The target is an ArsR family transcriptional regulator from Sebaldella termitidis, or possibly one domain of it.

Target sequence: MEQILGEKMINKKEITELAELFKIFSSETRLKILYLLIDTEMCVHDIAKLINMNQSAVSHQLAVLREAHLVRYERKGRVLFYSLKKSYVRKVLTQIIETKNSEVEK

Starting nanobody, numbered sequentially: EVQLQASGGGLVQAGGSLRLSCAASRSIFGTLIMGWYRQAPGKQRELVASIYVFGYIDYPDSVKGRFAISRDNAENTVYLQMNSLKPEDTAVYYCNTVYRSGRTFWGQGTQVTVSS

A model of the two together, with the target as the first chain:
């Protein structure tokens, strides 16, 4: 679906919600977690190992992300596996990376 | 398929230095862990250095302070700088990558021989 630039007006509620989203993204730790979950799922143990943090700290950050509706989990046996809940998170992160790459001088 | 090509091995006297390179056939952007391993005759393959996606680096005590791993995303290459080499560092050195899917790719080994 094409978005016609300049014809969609953002209202006050939408700008407030966007601001809250960016507060969630402003954490280096939470961005690392979201990046790891692009196109995959991971348990707390693996996330903690990859970002070199203890599991309780990672669990706390996952709770923040879950409360913000950005991640979900599925129980597989006794282990919880986390994944991205919203497709736009994947798009935002990958689009920023792609834009930075295209702006790098040849 | 990712193909890894390790090079830079050779014969060196104790106390000397070597720099190993591991070139990947495609971008290493998005890999989770890259590592160097070694295997001496009659011994099991052991980790020598690893570098994690966000820059954490791990070394076993046997090489800490003497070896340094680094990577160059633009050149799709990971390096192992080996200083103060000892005869016990003699081994075939291998590089590997652990990709986002959990898939692991190994390079061909390069021989390092340290003479006393």
């Amino acid at each position: 679906m094409e978005q016609i630039l300049g014809e969609k007006m953002i209202n006050k509620k939408e700008i407030t919600e966007l601001a809250e989203l960016f507060k969630i993204f402003s954490s280096e730790t939470r961005l690392k977690i979201l990046y790891l979950l692009i196109d995959t799922e991971m348990c707390v143990h693996d996330i903690a190992k990859l970002i070199n943090m203890n599991q309780s700290a990672v669990s706390h950050q996952l709770a923040v992300l879950r409360e913000a509706h950005l991640v979900r989990y599925e129980r597989k046996g006794r282990v919880l596996f986390y994944s991205l809940k919203k497709s736009y998170v994947r798009k935002v992160l990958t689009q920023i990376i792609e834009t930075k790459n295209s702006e790098v001088e040849k | 398929e990712v193909q890894l090509q390790a090079s830079g091995g050779g014969l060196v006297q104790a106390g000397g230095s070597l720099r190993l390179s591991c070139a990947a056939s495609r971008s290493i952007f998005g890999t989770l862990i890259m590592g160097w391993y070694r295997q001496a005759p009659g011994k099991q393959r052991e980790l020598v250095a690893s570098i994690y996606v966000f820059g954490y680096i791990d070394y076993p005590d046997s090489v800490k302070g003497r070896f340094a791993i680094s990577r160059d995303n633009a050149e799709n290459t990971v390096y192992l700088q080996m200083n103060s080499l000892k005869p016990e560092d003699t081994a075939v050195y291998y590089c590997n990558t652990v990709y986002r899917s959990g898939r692991t790719f190994w390079g061909q080994g390069t021989q390092v021989t340290v003479s006393s």

All structures and binding changes here come from computational prediction, with none measured in the lab.

## Step 1: G30L, F54D, R100Y

In the starting nanobody, the initial parent, G30 (CDR1) grazes target Y35, and F54 (CDR2) nestles against target K32, Y35, L36 and I51. Binder R100 (CDR3) hydrogen-bonds to the backbone of target Y35 and L36. Together the substitutions are predicted to be very damaging. No reliable pose emerges, perhaps because aspartate puts a charge against a largely hydrophobic patch.

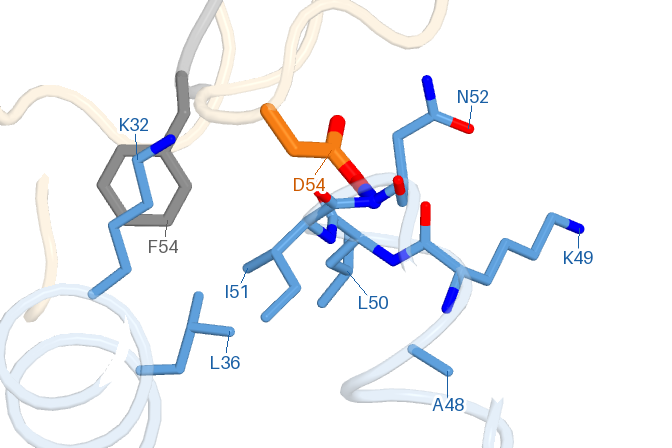
F54D near target K32, L36 and I51, with the old side chain gray, the new one orange and target residues blue. Here and below, any dashes link polar atoms that lie close in one sampled model; only those that persist from model to model count as bonds in the text.

## Step 2: F29S, Y52M, R100T

Binder F29 (CDR1) rests on target I97, Y52 (CDR2) lies against target K49 and L50, and R100 bonds to the target backbone. Computed binding goes down, and the placement becomes uncertain. Two aromatic rings are gone and threonine lacks arginine's reach, any of which could matter.

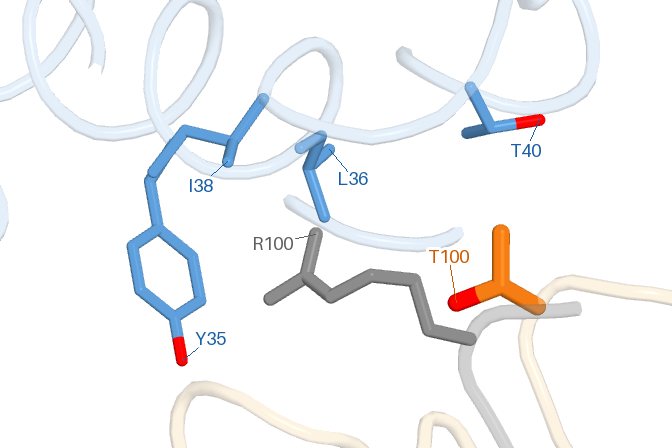
R100T with target Y35, L36, I38 and T40.

## Step 3: V53I, Y56H

In CDR2, V53 only brushes target Y35, L36 and L50, while Y56 leans on target N52. The pair is predicted to be advantageous and becomes the parent. I53 now sits firmly against Y35 and L36, and H56 adds a hydrogen bond to N52. Isoleucine's extra carbon plausibly fills a gap, and histidine suits a polar neighbor, though their contributions cannot be separated.

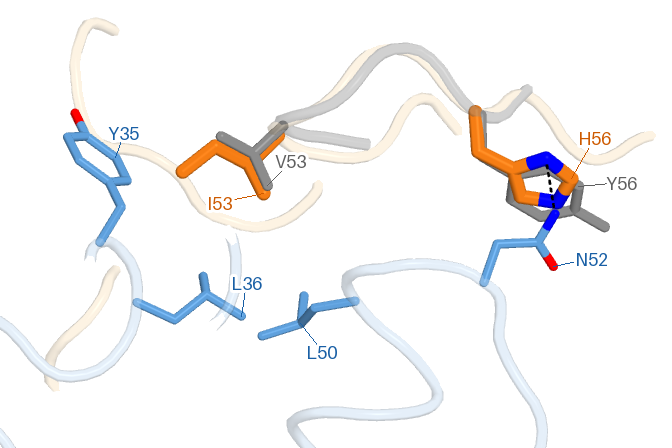
V53I and Y56H with target Y35, L36, L50 and N52.

## Step 4: L32V, F54S

Binder L32 (CDR1) contacts target M42 and L50, and F54 covers the patch around target L36. The result is a large predicted loss, with no dependable pose. Both side chains shrink, probably leaving hydrophobic surface uncovered.

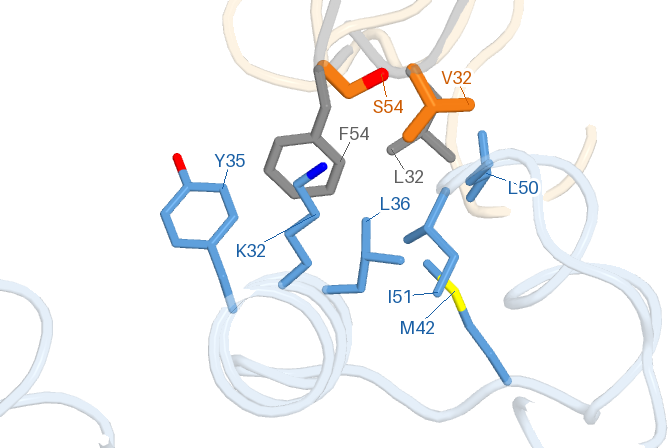
F54S and L32V overlaid on the parent's pose, with target K32, Y35, L36, M42, L50 and I51.

## Step 5: I33L, Y52H, F54Y

Binder I33 (CDR1) and Y52 both touch target L50, Y52 also meets K49, and F54 occupies its patch. The variant is far inferior by the score and cannot be placed confidently. Tyrosine's hydroxyl may fit poorly at 54, but the altered side chains around L50 could equally be responsible.

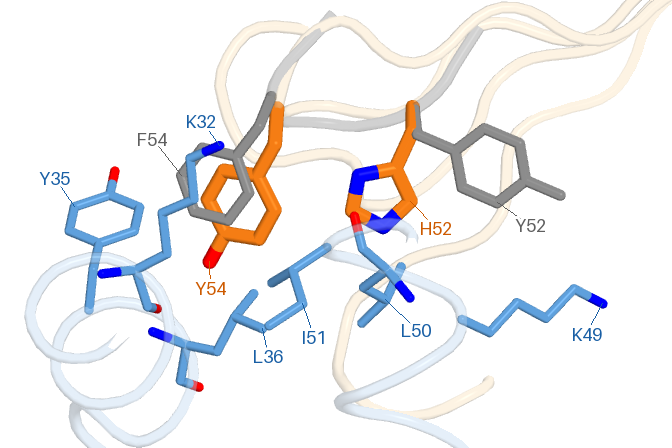
F54Y and Y52H overlaid on the parent's pose, with target K32, Y35, L36, K49, L50 and I51.

## Step 6: F54L, H56N

Binder F54 lies between target L36 and I51, and H56 bonds to target N52. Computed binding drops sharply, and the pose is unresolved. Leucine is hydrophobic and asparagine can hydrogen-bond, so ring shape may matter at one or both positions.

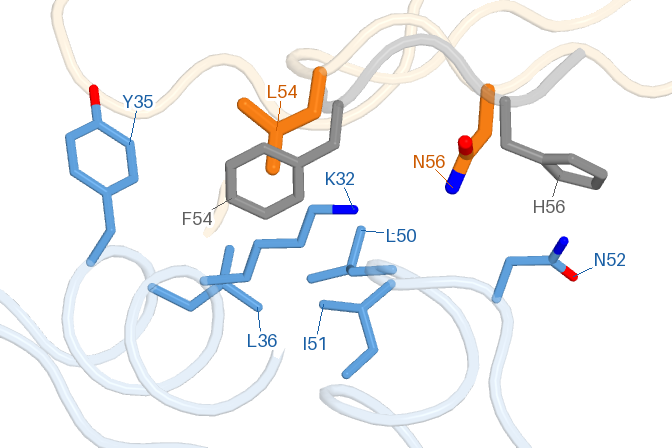
F54L and H56N overlaid on the parent's pose, with target L36, I51 and N52.

## Step 7: I57T, R100K

Binder I57 (CDR2) has no steady target contact, while R100 bonds to the backbone of target Y35 and L36. This combination is computed to be favorable and is carried forward. K100 keeps those bonds, adds one to the backbone of target I38 and rests against L36, although H56 loses its bond to target N52. Lysine's compact ammonium group may fit well among the carbonyls where the helix gives way to a loop. T57 stays out of contact, but an indirect contribution is possible.

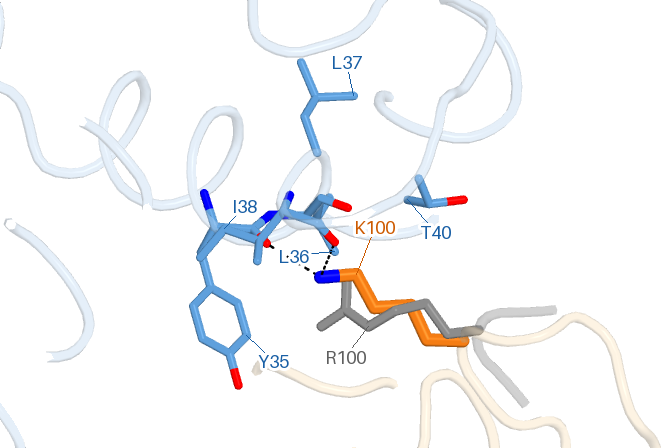
R100K with target Y35, L36, L37, I38 and T40.

## Step 8: I33V, F54I

Binder I33 touches target L50, and F54 spans target K32, Y35, L36 and I51. The substitutions are computed to be strongly unfavorable, yielding no trustworthy pose. A branched isoleucine may be unable to reproduce the flat face of phenylalanine.

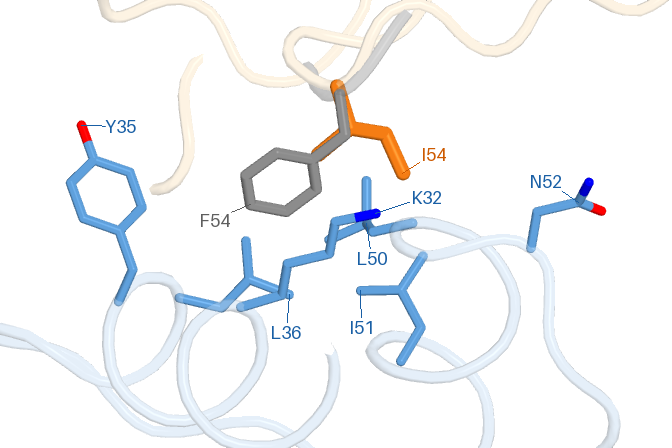
F54I overlaid on the parent's pose, with target K32, Y35, L36 and I51.

## Step 9: I33V, M34Q, S101R

Binder I33 rests on target L50, while M34 (CDR1) and S101 (CDR3) make no lasting contact. Computed binding goes up, making this the new parent. V33 only skims L50, Q34 remains out of contact, and R101 hydrogen-bonds to the backbone of target D39. That bond is the likeliest benefit, though it is not tested alone. Since I33V is accommodated here, F54I is the more probable cause of step 8's loss.

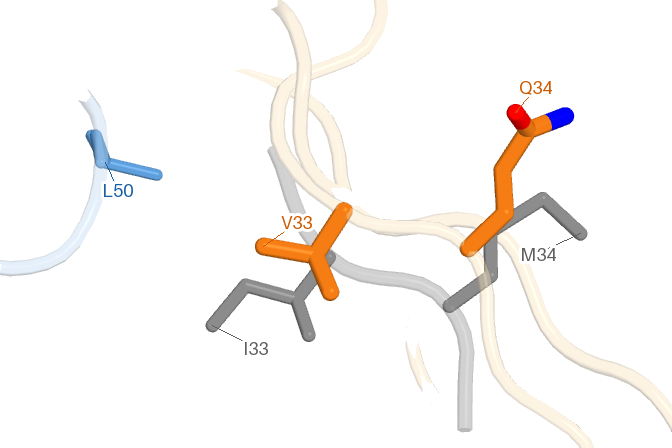
I33V and M34Q with target L50.

## Step 10: F54E, H56T

Binder F54 holds its patch, and H56 now bonds to the backbone of target K49 while touching L50 and N52. The pair is predicted to be severely damaging, and no convincing pose remains. Glutamate would be costly to bury, and threonine may be too short to reach that backbone.

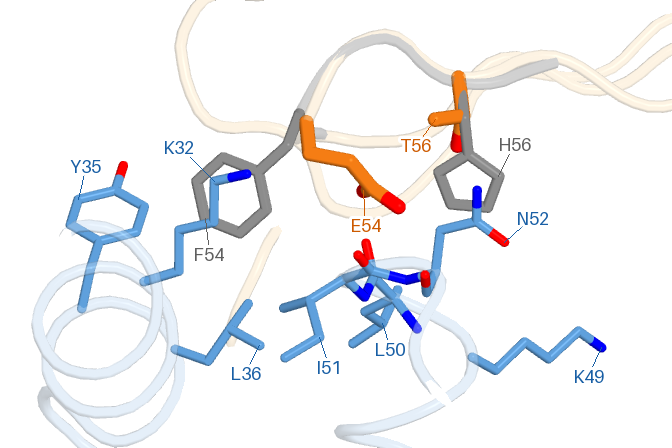
F54E and H56T overlaid on the parent's pose, with target L36, K49, L50, I51 and N52.

## Step 11: L32V, Y52L, F54R

Binder L32 and Y52 both contact target L50, with F54 nearby against target L36 and I51. A large predicted loss follows, again without a reliable placement. Arginine seems no better suited to the patch than the acids, although reduced coverage of L50 confounds the comparison.

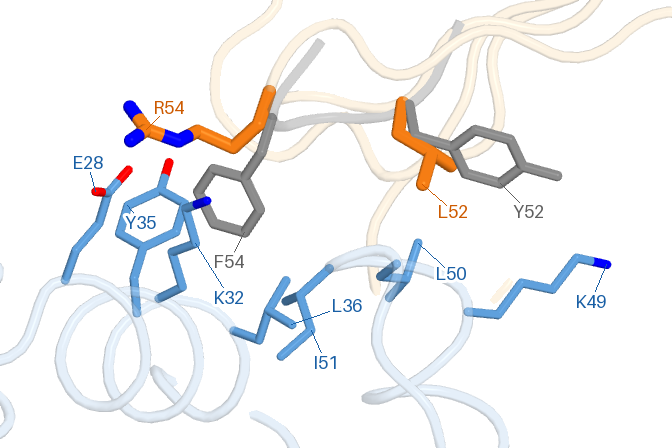
F54R and Y52L overlaid on the parent's pose, with target K32, L36, K49, L50 and I51.

## Step 12: F29Y, I53M, K100L

Binder F29 grazes target N101, I53 meets target Y35 and L36, and K100 bonds to the backbone of target Y35, L36 and I38. By the score, the variant is much inferior. Y29 reaches target I97 and M53 keeps its neighbors, but L100 merely rests on L36. Binder L32 also loses target M42, and F54 loses Y35. Leucine's side chain cannot donate hydrogen bonds, which probably loosens the interface.

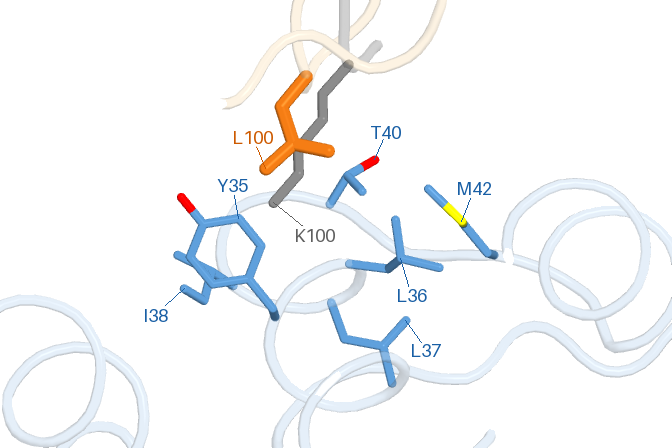
K100L with target Y35, L36, I38 and T40.

## Step 13: F29D, F54T

Binder F29 lightly touches target N101, whereas F54 is closely engaged with its patch. Computed binding falls steeply. The nanobody adopts a different pose, in which neither new residue has a steady contact, suggesting that F54 helps set the orientation.

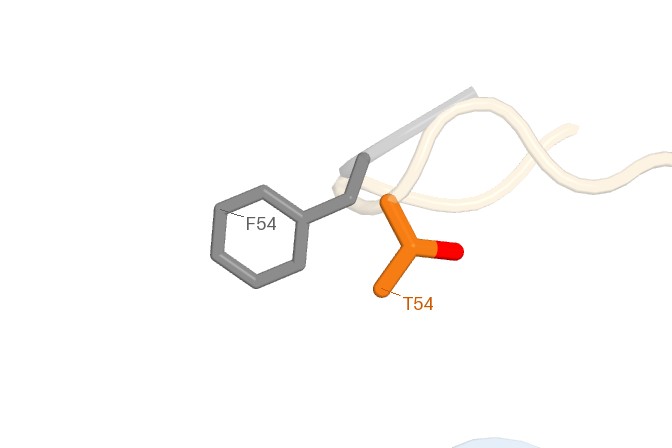
F54T with the parent laid onto the new pose and no target residue close enough to draw.

## Step 14: H56V, R101H

Binder H56 and R101 bond to the target backbone at K49 and D39, respectively. Replacing them is computed to be highly unfavorable. V56 only contacts target N52, and H101 lies against target T40. Both bonds disappear while F54 is retained, so these polar contacts appear to matter too.

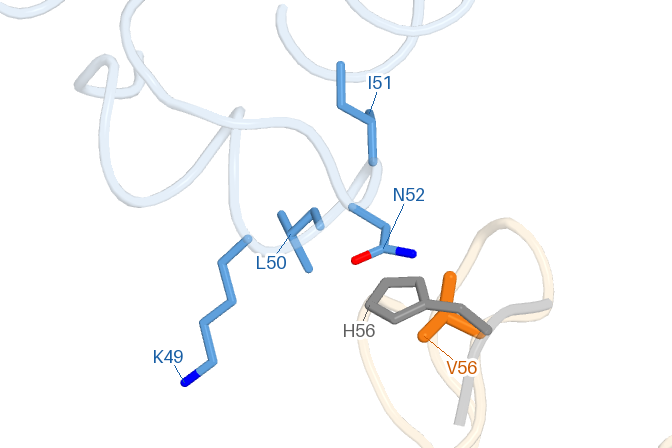
H56V with target K49, L50, I51 and N52.

## Step 15: F54V, H56W

Binder F54 contacts target L36 and I51, beside H56 at target K49 and N52. The predicted loss is large, and the pose is uncertain. Valine probably underfills the patch, while tryptophan may crowd the neighboring site.

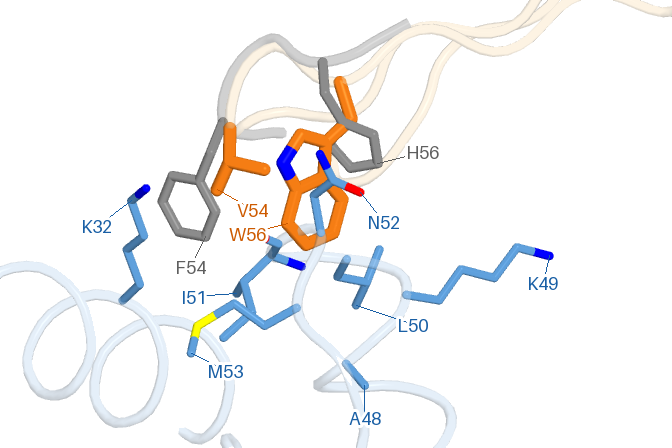
F54V and H56W overlaid on the parent's pose, with target K32, K49, L50, I51 and N52.

## Step 16: G30V, F54E, H56R

Binder G30 brushes target Y35, F54 fills its patch, and H56 bonds to target K49's backbone. The set is predicted to be very damaging, with no credible placement. Burying glutamate is again a plausible cause, and the other substitutions' effects remain unresolved.

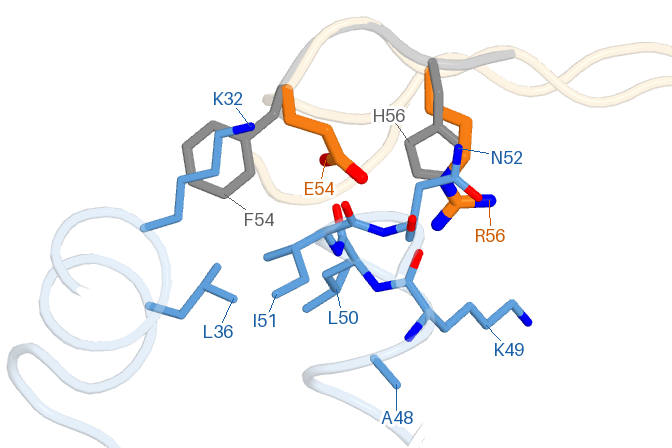
F54E and H56R overlaid on the parent's pose, with target K32, L36, K49, I51 and N52.

## The resulting design

The best design comes from step 9 and carries I33V, M34Q, V53I, Y56H, I57T, R100K and S101R. It is far superior to the start by the score, with a confidently predicted interface.

Final sequence: EVQLQASGGGLVQAGGSLRLSCAASRSIFGTLVQGWYRQAPGKQRELVASIYIFGHTDYPDSVKGRFAISRDNAENTVYLQMNSLKPEDTAVYYCNTVYKRGRTFWGQGTQVTVSS

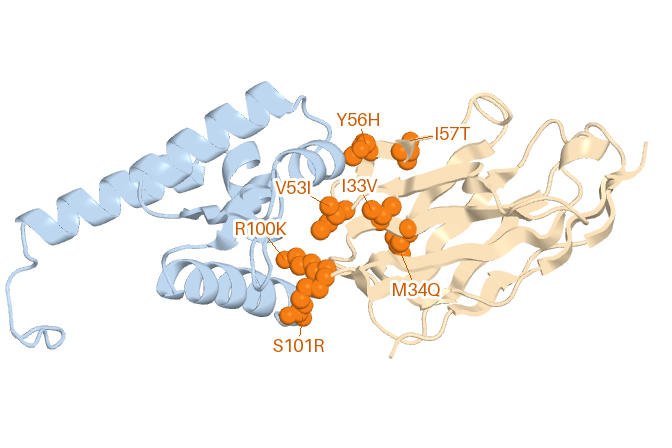
The final complex, with the target pale blue, the binder pale orange and side chains that differ from the start as orange spheres.

## What the predictions favor

The predictions favor phenylalanine at binder position 54, against target K32, Y35, L36 and I51. Every variant replacing it shows a large predicted loss, though each also carries other substitutions. Around it, the favored design has I53 against target Y35 and L36, L32 against target M42 and L50, and Y52 against target K49 and L50.

The polar contacts go to the target's backbone and call for hydrogen-bond donors: binder H56 for K49, K100 for Y35, L36 and I38, and R101 for D39. The predictions argue against replacing F54, even conservatively, shrinking the side chains at 32 and 52, or trading these donors for residues too short or too nonpolar to keep their bonds.